# Substitutions in a nanobody modeled against a clostridial ribonuclease P protein

The starting design was a 112-residue nanobody (VHH) that lay across a basic, partly hydrophobic face of its target, the ribonuclease P protein component from Clostridia. All structures and outcomes described here were computed, and remain predictions that no measurement has verified.

Target sequence: MKRCYSLKRNKEFRRVYRNGKTVGSHTLVLIYLSGRQPEKRIGFAVGKKIGSAVVRNRVKRRLREAVTPLLPEIAPGCRLIFIARLPILDASFQEIESTVRRLVQKAGLLG

Starting design: EVQLVESGGGLVQAGGSLRLSCVASGITDDSFFQAWYRQPPGNERDWVATIDDDDTFYADSVKGRFTVSRDNAKNTLYLQMNSLEPEDTATYYCWDFLNEIWGQGTLVTVSS

Here is the predicted structure of the unmutated complex.
């Protein structure tokens, strides 16, 4: 059961699902929540319709790489979940990086 | 245009069960990340459960009693509600994260 790996079922993901807001794009949807804590938390959701486990892990890795340089500019205390849409498979890394920045900016979370 | 329509609500005695359905219609390529919310009378909408493919997440108040699931062939989201309590009385809404739309809601009333 894949749920046994749901160390991702932590209280932070549940809080985002409860209170978070969304902004979308052609390749990604962002769920975001501002918080009081200094730490920022980033999660990624890549559904099985995206592809095989290998493909999904590659998409997750590309998303992490796109978000990492942006981390210093992202507001403290926020919780972000990036959800991949099918067209992400056809996007270049630069397109993914640009989209991540745009979504975080739309959420008002770029400092 | 994507629409979500909930059904299956009604009046039930405490301890009873109901199964809610949410049917998505219209143009949607992949609708795999969905949730149930509920709005008790006179209160704000509150999260109940989320499904992300095979992964499910539940609010503490419903854990162990409610089960969220999907039938992808029918493009239908379900909420199986067991051991219902009067505090579960609410209008239940489905939400699609990828299409960013709400359903119109279905009323569940649990009497003691």
């Amino acid at each position: 059961m894949k749920r046994c790996y749901s160390l991702k079922r932590n209280k932070e993901f549940r809080r985002v699902y409860r209170n978070g807001k969304t902004v979308g794009s052609h390749t990604l949807v962002l769920i975001y929540l501002s918080g009081r804590q200094p730490e920022k938390r980033i999660g990624f959701a890549v559904g099985k319709k995206i592809g095989s486990a290998v493909v999904r892990n590659r998409v997750k890795r590309r998303l992490r790489e796109a978000v990492t340089p942006l981390l210093p500019e992202i507001a403290p205390g926020c919780r972000l979940i990036f959800i991949a849409r099918l067209p992400i498979l056809d996007a270049s890394f630069q397109e993914i990086e640009s989209t991540v920045r745009r979504l975080v900016q739309k959420a008002g979370l770029l400092g | 245009e994507v629409q979500l329509v909930e059904s299956g609500g009604g009046l039930v005695q405490a301890g009873g069960s109901l199964r809610l359905s949410c049917v998505a219609s219209g143009i949607t390529d992949d609708s795999f990340f969905q949730a149930w919310y509920r709005q008790p009378p006179g209160n704000e909408r509150d999260w109940v459960a989320t499904i992300d493919d095979d992964d499910t997440f539940y609010a503490d108040s419903v854990k162990g009693r409610f089960t969220v699931s999907r039938d992808n062939a029918k493009n239908t989201l379900y909420l199986q509600m067991n051991s219902l309590e009067p505090e579960d009385t609410a209008t239940y809404y489905c939400w699609d994260f990828l299409n960013e739309i709400w359903g119109q809601g279905t009323l569940v009333t649990v009497s003691s």

Residues are numbered sequentially along each chain, without an antibody numbering scheme.

Binder residues W47, T50 and F57 gathered around Y17, on a target helix, and binder Y37 hydrogen-bonded to the Y17 backbone. Framework residues D46 and D60 formed salt bridges with R18 and R14 of the same helix. Binder F33, F97 and L98 covered a hydrophobic strand surface comprising target V29, I31, A45 and I83, while D30, F32, D53 and D54 of the binder met the target segment from G47 to K49.

Each round modified the best design so far, called the parent.

## Round 1: D29Y+D54S

Binder D29, in CDR1, only grazed target K49, whereas D54, in CDR2, formed a salt bridge with target K48. When D29Y+D54S was introduced, the predicted complex was tighter, and the variant became the parent.

Neither Y29 nor S54 made a persistent target contact, so the contacts did not explain the gain. The salt bridge was apparently dispensable in this combination, but neither substitution could be credited individually.

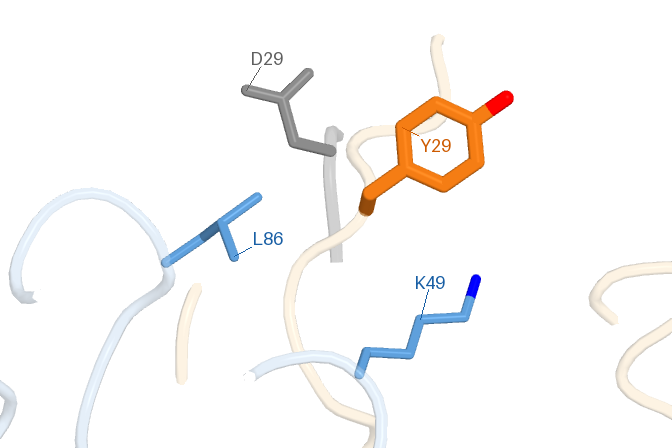
D29Y is shown near target K49 and L86, with the old side chain gray, the new one orange and target residues blue. Here and below, any dashes link polar atoms that lie close in one sampled model; the description keeps to bonds found in a majority of the models.

## Round 2: F57W+Y58E

In CDR2, F57 rested against target N10, F13, R14 and Y17, and the backbone of Y58 hydrogen-bonded to target R14. Modeling suggested that, upon F57W+Y58E, the binder lost much of its affinity for the target. The parent was kept.

The variant could not be placed reliably on the target. The larger indole may have crowded the helix, or glutamate may have unsettled the neighboring binder backbone; the two effects could not be separated.

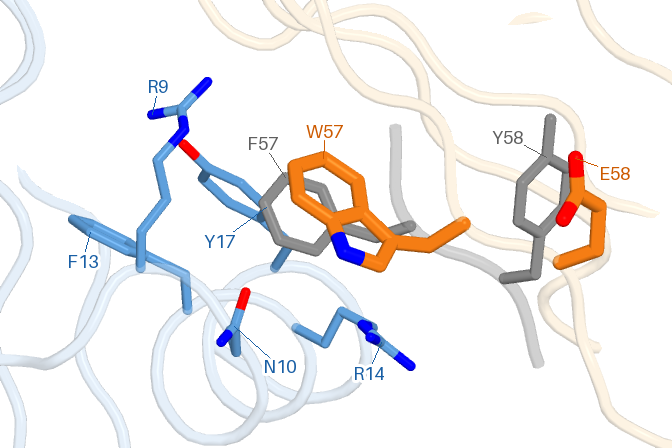
F57W+Y58E is shown with target R9, N10, F13, R14 and Y17.

## Round 3: D52F

D52, in CDR2, formed a hydrogen bond with target Y17. Set against the parent, the D52F variant was predicted to be a far weaker binder and was discarded.

No dependable binding mode emerged. Phenylalanine cannot accept the hydrogen bond and is much bulkier than aspartate, so both lost polarity and crowding were plausible causes.

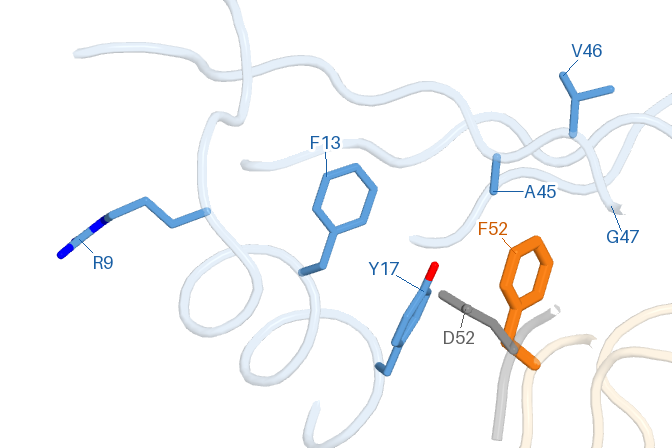
D52F is shown with target R9, F13, Y17, A45, V46 and G47.

## Round 4: Y58F

Binder Y58 engaged target R14 through its backbone. The Y58F variant, which removed only the phenolic hydroxyl, was predicted to bind the target worse and was not retained.

F58 preserved the backbone hydrogen bond, and binder E100 gained a contact with target T22. These contacts did not account for the loss, although the hydroxyl may have had a role within the nanobody itself.

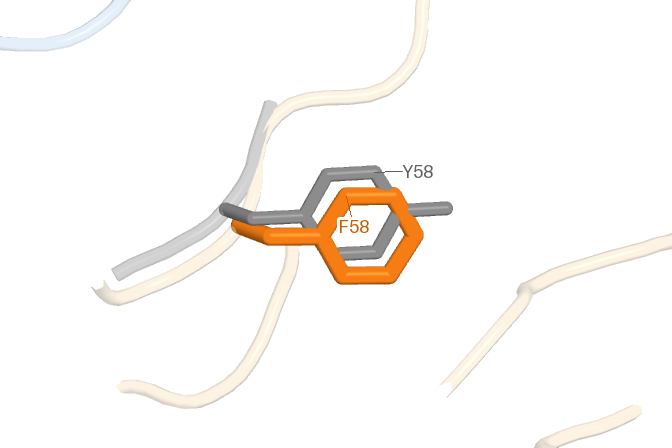
Y58F is shown, with no target residue near enough to be drawn.

## Round 5: N99E

N99, in CDR3, made only glancing contact with target R85. When N99E was introduced, the modeled complex was much weaker, and the parent stood.

The variant's position on the target was uncertain, leaving no evidence of a new salt bridge. An additional carboxylate beside binder E100, or the loss of an asparagine that shaped the loop, may have disturbed CDR3.

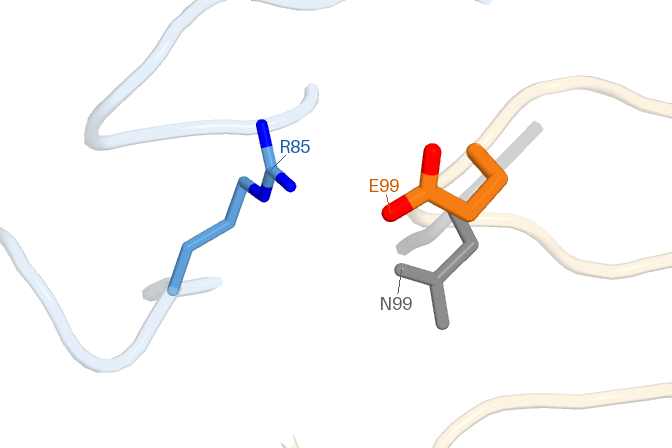
N99E is shown beside target R85.

## Round 6: D52L

This round replaced binder D52, the hydrogen-bond partner of target Y17, with leucine. Modeling suggested a large loss of affinity upon D52L, and the substitution was dropped.

Again, no trustworthy complex was obtained. Leucine is closer to aspartate in size than phenylalanine is, so the two results together pointed to a need for the polar group, beyond any limit on bulk.

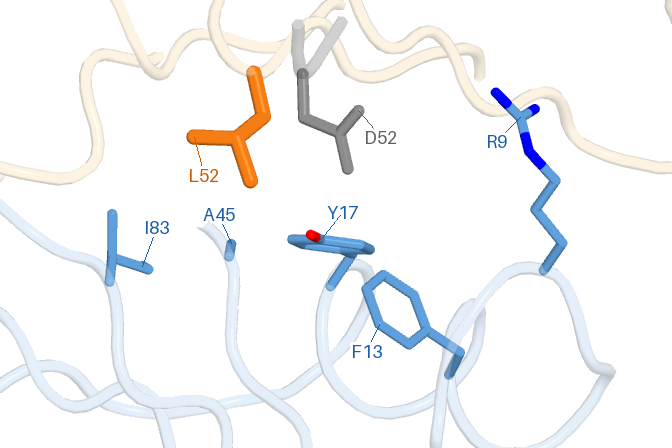
D52L is shown with target R9, F13, Y17, A45 and I83.

## Round 7: F57E

The ring of binder F57 lay along target N10, F13, R14 and Y17. Compared with the parent, the F57E variant was a far weaker binder in the predictions and was not carried forward.

The model did not settle on a binding orientation. Although this helix is rich in basic residues, a carboxylate probably could not replace a ring packed against aromatic side chains and the aliphatic part of an arginine.

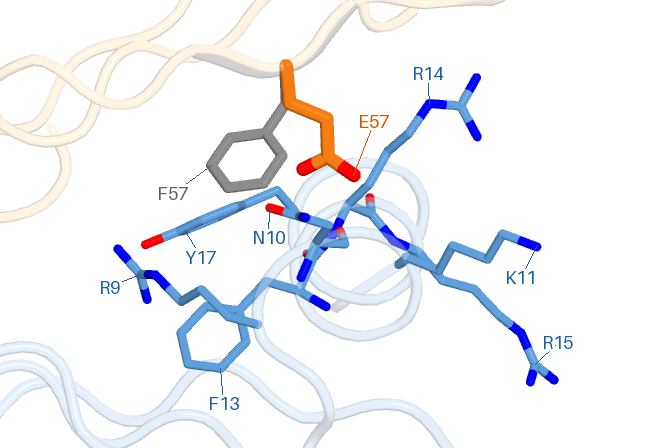
F57E, laid onto the parent's pose, is shown with target R9, N10, K11, F13, R14, R15 and Y17.

## Round 8: S54K

Binder S54, introduced in round 1, had no lasting contact with the target. The S54K variant was predicted to bind far worse, so serine remained.

The variant lacked a reliable docked position. Because aspartate here had paired with target K48, lysine probably brought like charges together. The position seemed able to do without a negative charge but not to accept a positive one.

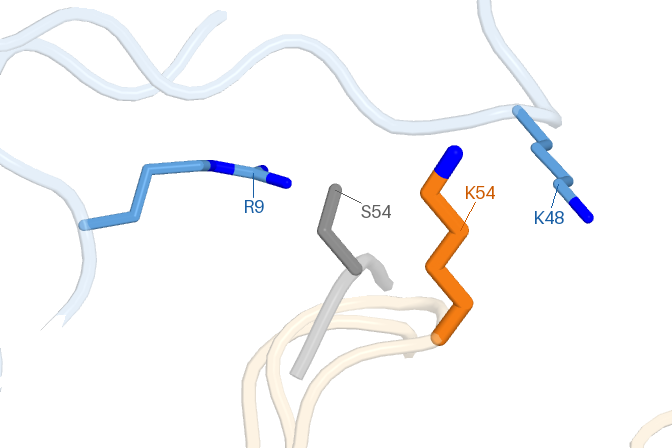
S54K is shown with target R9 and K48.

## Round 9: Y29F+D30S

In the parent's CDR1, Y29 had no consistent target contact and D30 just brushed target K49. When Y29F+D30S was introduced, the computed complex was much weaker, and neither substitution was kept.

Its geometry could not be assigned with confidence. Removing an acid near the target's lysines may have reduced electrostatic attraction, but the loss of the tyrosine hydroxyl could also have contributed.

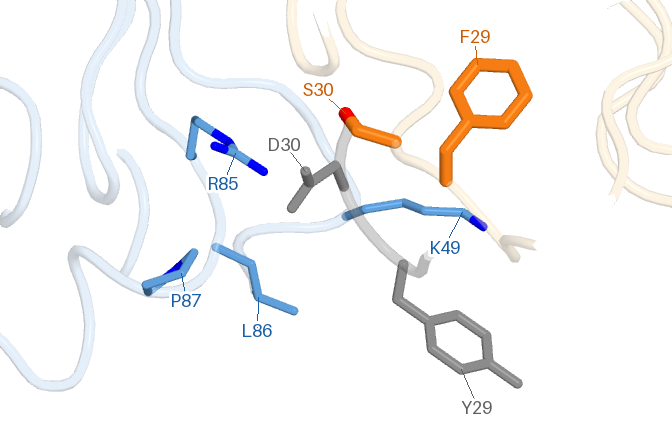
Y29F+D30S, laid onto the parent's pose, is shown with target K49, R85, L86 and P87.

## Round 10: F57Y

Binder F57, seated against target N10, F13, R14 and Y17, received a hydroxyl in this round. Modeling suggested that, upon F57Y, the binder lost affinity, and the parent was unchanged.

Y57 packed against the same residues. Retaining the ring probably explained why the loss was smaller than with glutamate, while the hydroxyl may have been partly buried without a compensating hydrogen bond.

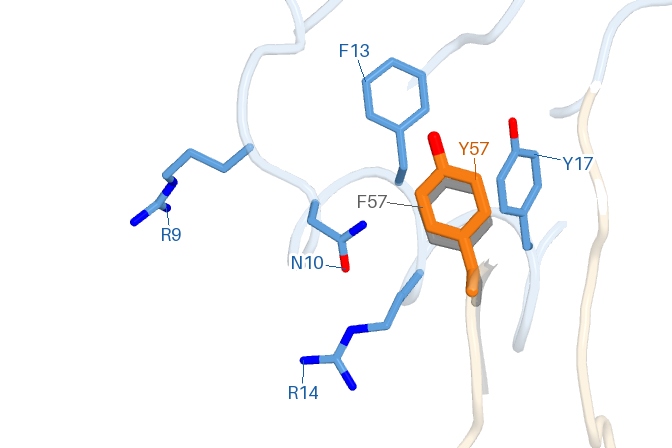
F57Y is shown with target R9, N10, F13, R14 and Y17.

## Round 11: Y58Q

The main chain of binder Y58 hydrogen-bonded to target R14. Relative to the parent, the Y58Q variant was predicted to be a far weaker binder and was set aside.

Q58 lost the hydrogen bond and only skimmed R14, while binder E100 again gained contact with target T22. Since phenylalanine had preserved the bond at a smaller cost, an aromatic side chain may have helped hold this backbone in place.

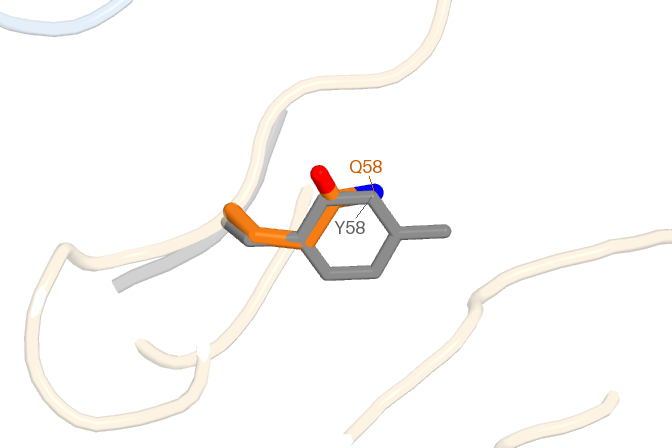
Y58Q is shown, with no target residue within drawing distance.

## Round 12: S31Q

S31, in CDR1, made no stable contact with the target. The S31Q variant was predicted to bind much worse and was not adopted.

Q31 nevertheless packed against target K49 and hydrogen-bonded to the backbone of target A84 and L86. These additions did not explain the outcome; accommodating the longer side chain may have strained CDR1.

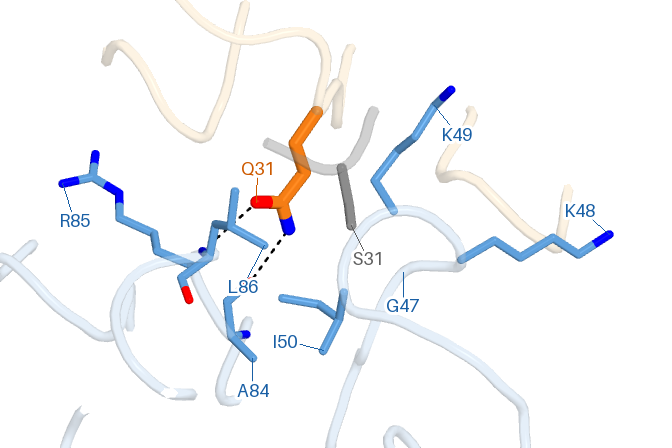
S31Q is shown with target G47, K48, K49, I50, A84, R85 and L86.

## Round 13: F33M

In the parent, F33 of CDR1 lay on target strand residues A45 and I83. When F33M was introduced, the predicted complex was tighter, and this variant became the new parent.

M33 contacted target Y17 and I83, and the adjacent binder F32 gained contacts with target A45 and I83. The slimmer, flexible methionine probably kept the site hydrophobic while letting the neighboring ring settle onto the strands.

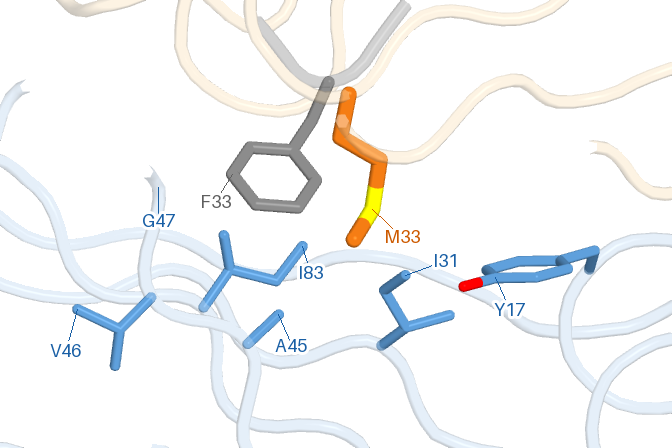
F33M is shown with target Y17, I31, A45, V46, G47 and I83.

## Round 14: T50V

T50, in CDR2, sat against target Y17. Modeling suggested that, upon T50V, the binder lost much of its affinity, and threonine was retained.

No well-defined complex was predicted. Valine has nearly the shape of threonine, so the hydroxyl was probably important, perhaps in organizing the binder surface around target Y17.

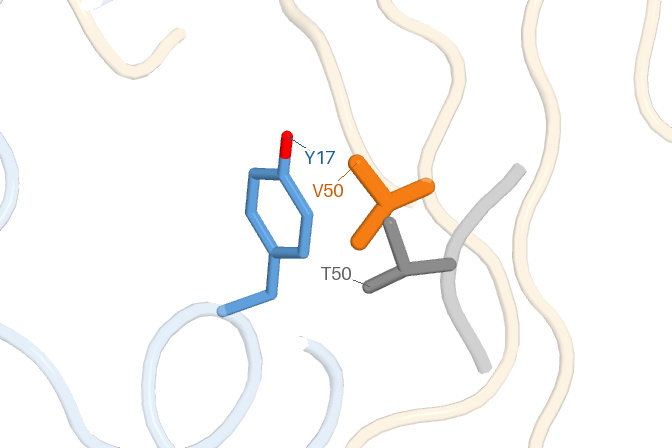
T50V is shown beside target Y17.

## Round 15: W95Y

W95, at the base of CDR3, touched target T22 only lightly. Set against the parent, the W95Y variant was a far weaker binder in the model and was discarded.

Its placement was unreliable. So marginal a contact hardly explained the loss, and the indole may instead have supported CDR3 from within the nanobody.

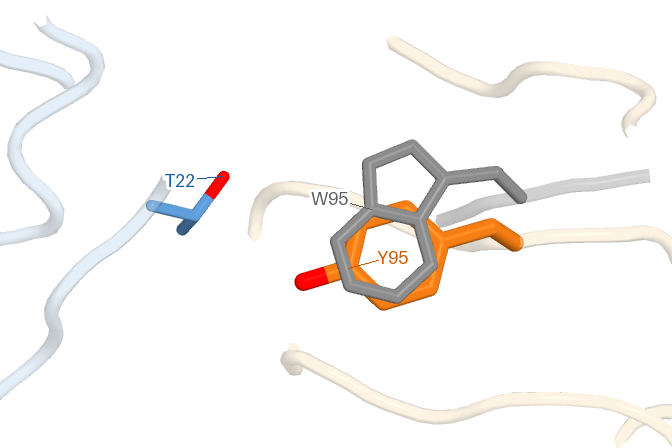
W95Y is shown beside target T22.

## Round 16: E100L

In the parent, E100 of CDR3 formed a salt bridge with target R85. The E100L variant was predicted to bind the target better and replaced the parent.

L100 packed against target V29. Binder F97 also gained contact with target T22, and binder L98 with target R85. Extending the hydrophobic contact over the strand surface appeared to be worth more than the ion pair.

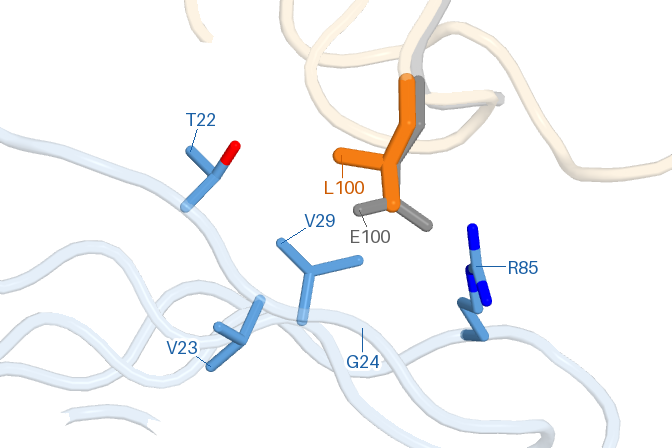
E100L is shown with target T22, V23, G24, V29 and R85.

## Round 17: F57L+L100W

Binder F57 contacted target N10, F13, R14 and Y17, and binder L100 contacted target V29. When F57L+L100W was introduced, the predicted complex was far weaker, and the parent was kept.

The model gave no credible arrangement of the two chains. Leucine may have covered the helix less fully than a ring, or tryptophan may have been too large beside target V29. Neither was tested alone.

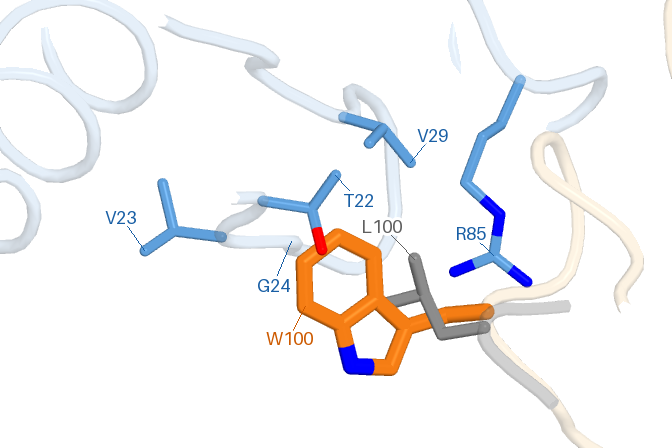
L100W is shown with target T22, V23, G24, V29 and R85.

## Final design

The best design was that of round 16, carrying D29Y+F33M+D54S+E100L. It was predicted to bind far better than the starting design, with a confidently modeled interface in which binder Y29 now packed against target R85 and P87.

Final sequence: EVQLVESGGGLVQAGGSLRLSCVASGITYDSFMQAWYRQPPGNERDWVATIDDSDTFYADSVKGRFTVSRDNAKNTLYLQMNSLEPEDTATYYCWDFLNLIWGQGTLVTVSS

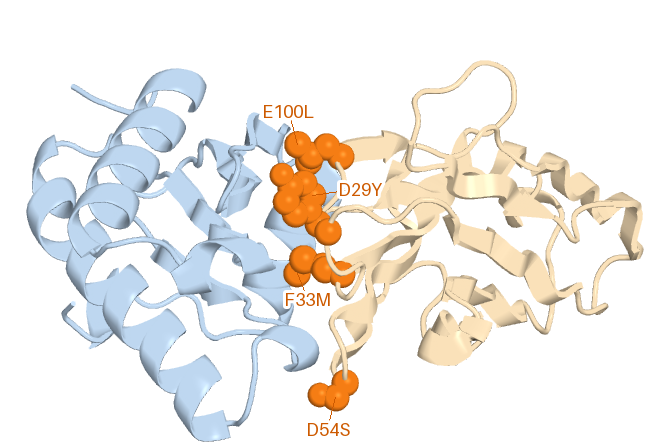
The final complex is shown with the target pale blue, the binder pale orange and the side chains that differ from the start as orange spheres.

## What the predictions favor for this target

The predictions favored a binder that surrounded target Y17 and its helix with both aromatic and small polar side chains. Phenylalanine was preferred at binder position 57, with aspartate at 52, threonine at 50 and tyrosine at 58. Binder Y37, W47 and the salt-bridging D46 and D60 also engaged this helix but were never varied.

On the target's strands, the models favored closely fitted hydrophobic side chains: methionine at binder position 33 and leucine at 100, alongside F32, F97 and L98. Despite the target's basic character, the salt bridges from binder positions 54 and 100 were absent from the best design.

The predictions argued against a positive charge near target K48, nonpolar replacements at binder positions 50 and 52, and acids at 57 or 99. They also disfavored lengthening binder S31 to glutamine or reducing W95 to tyrosine, indicating that residues with little target contact were not necessarily free to change.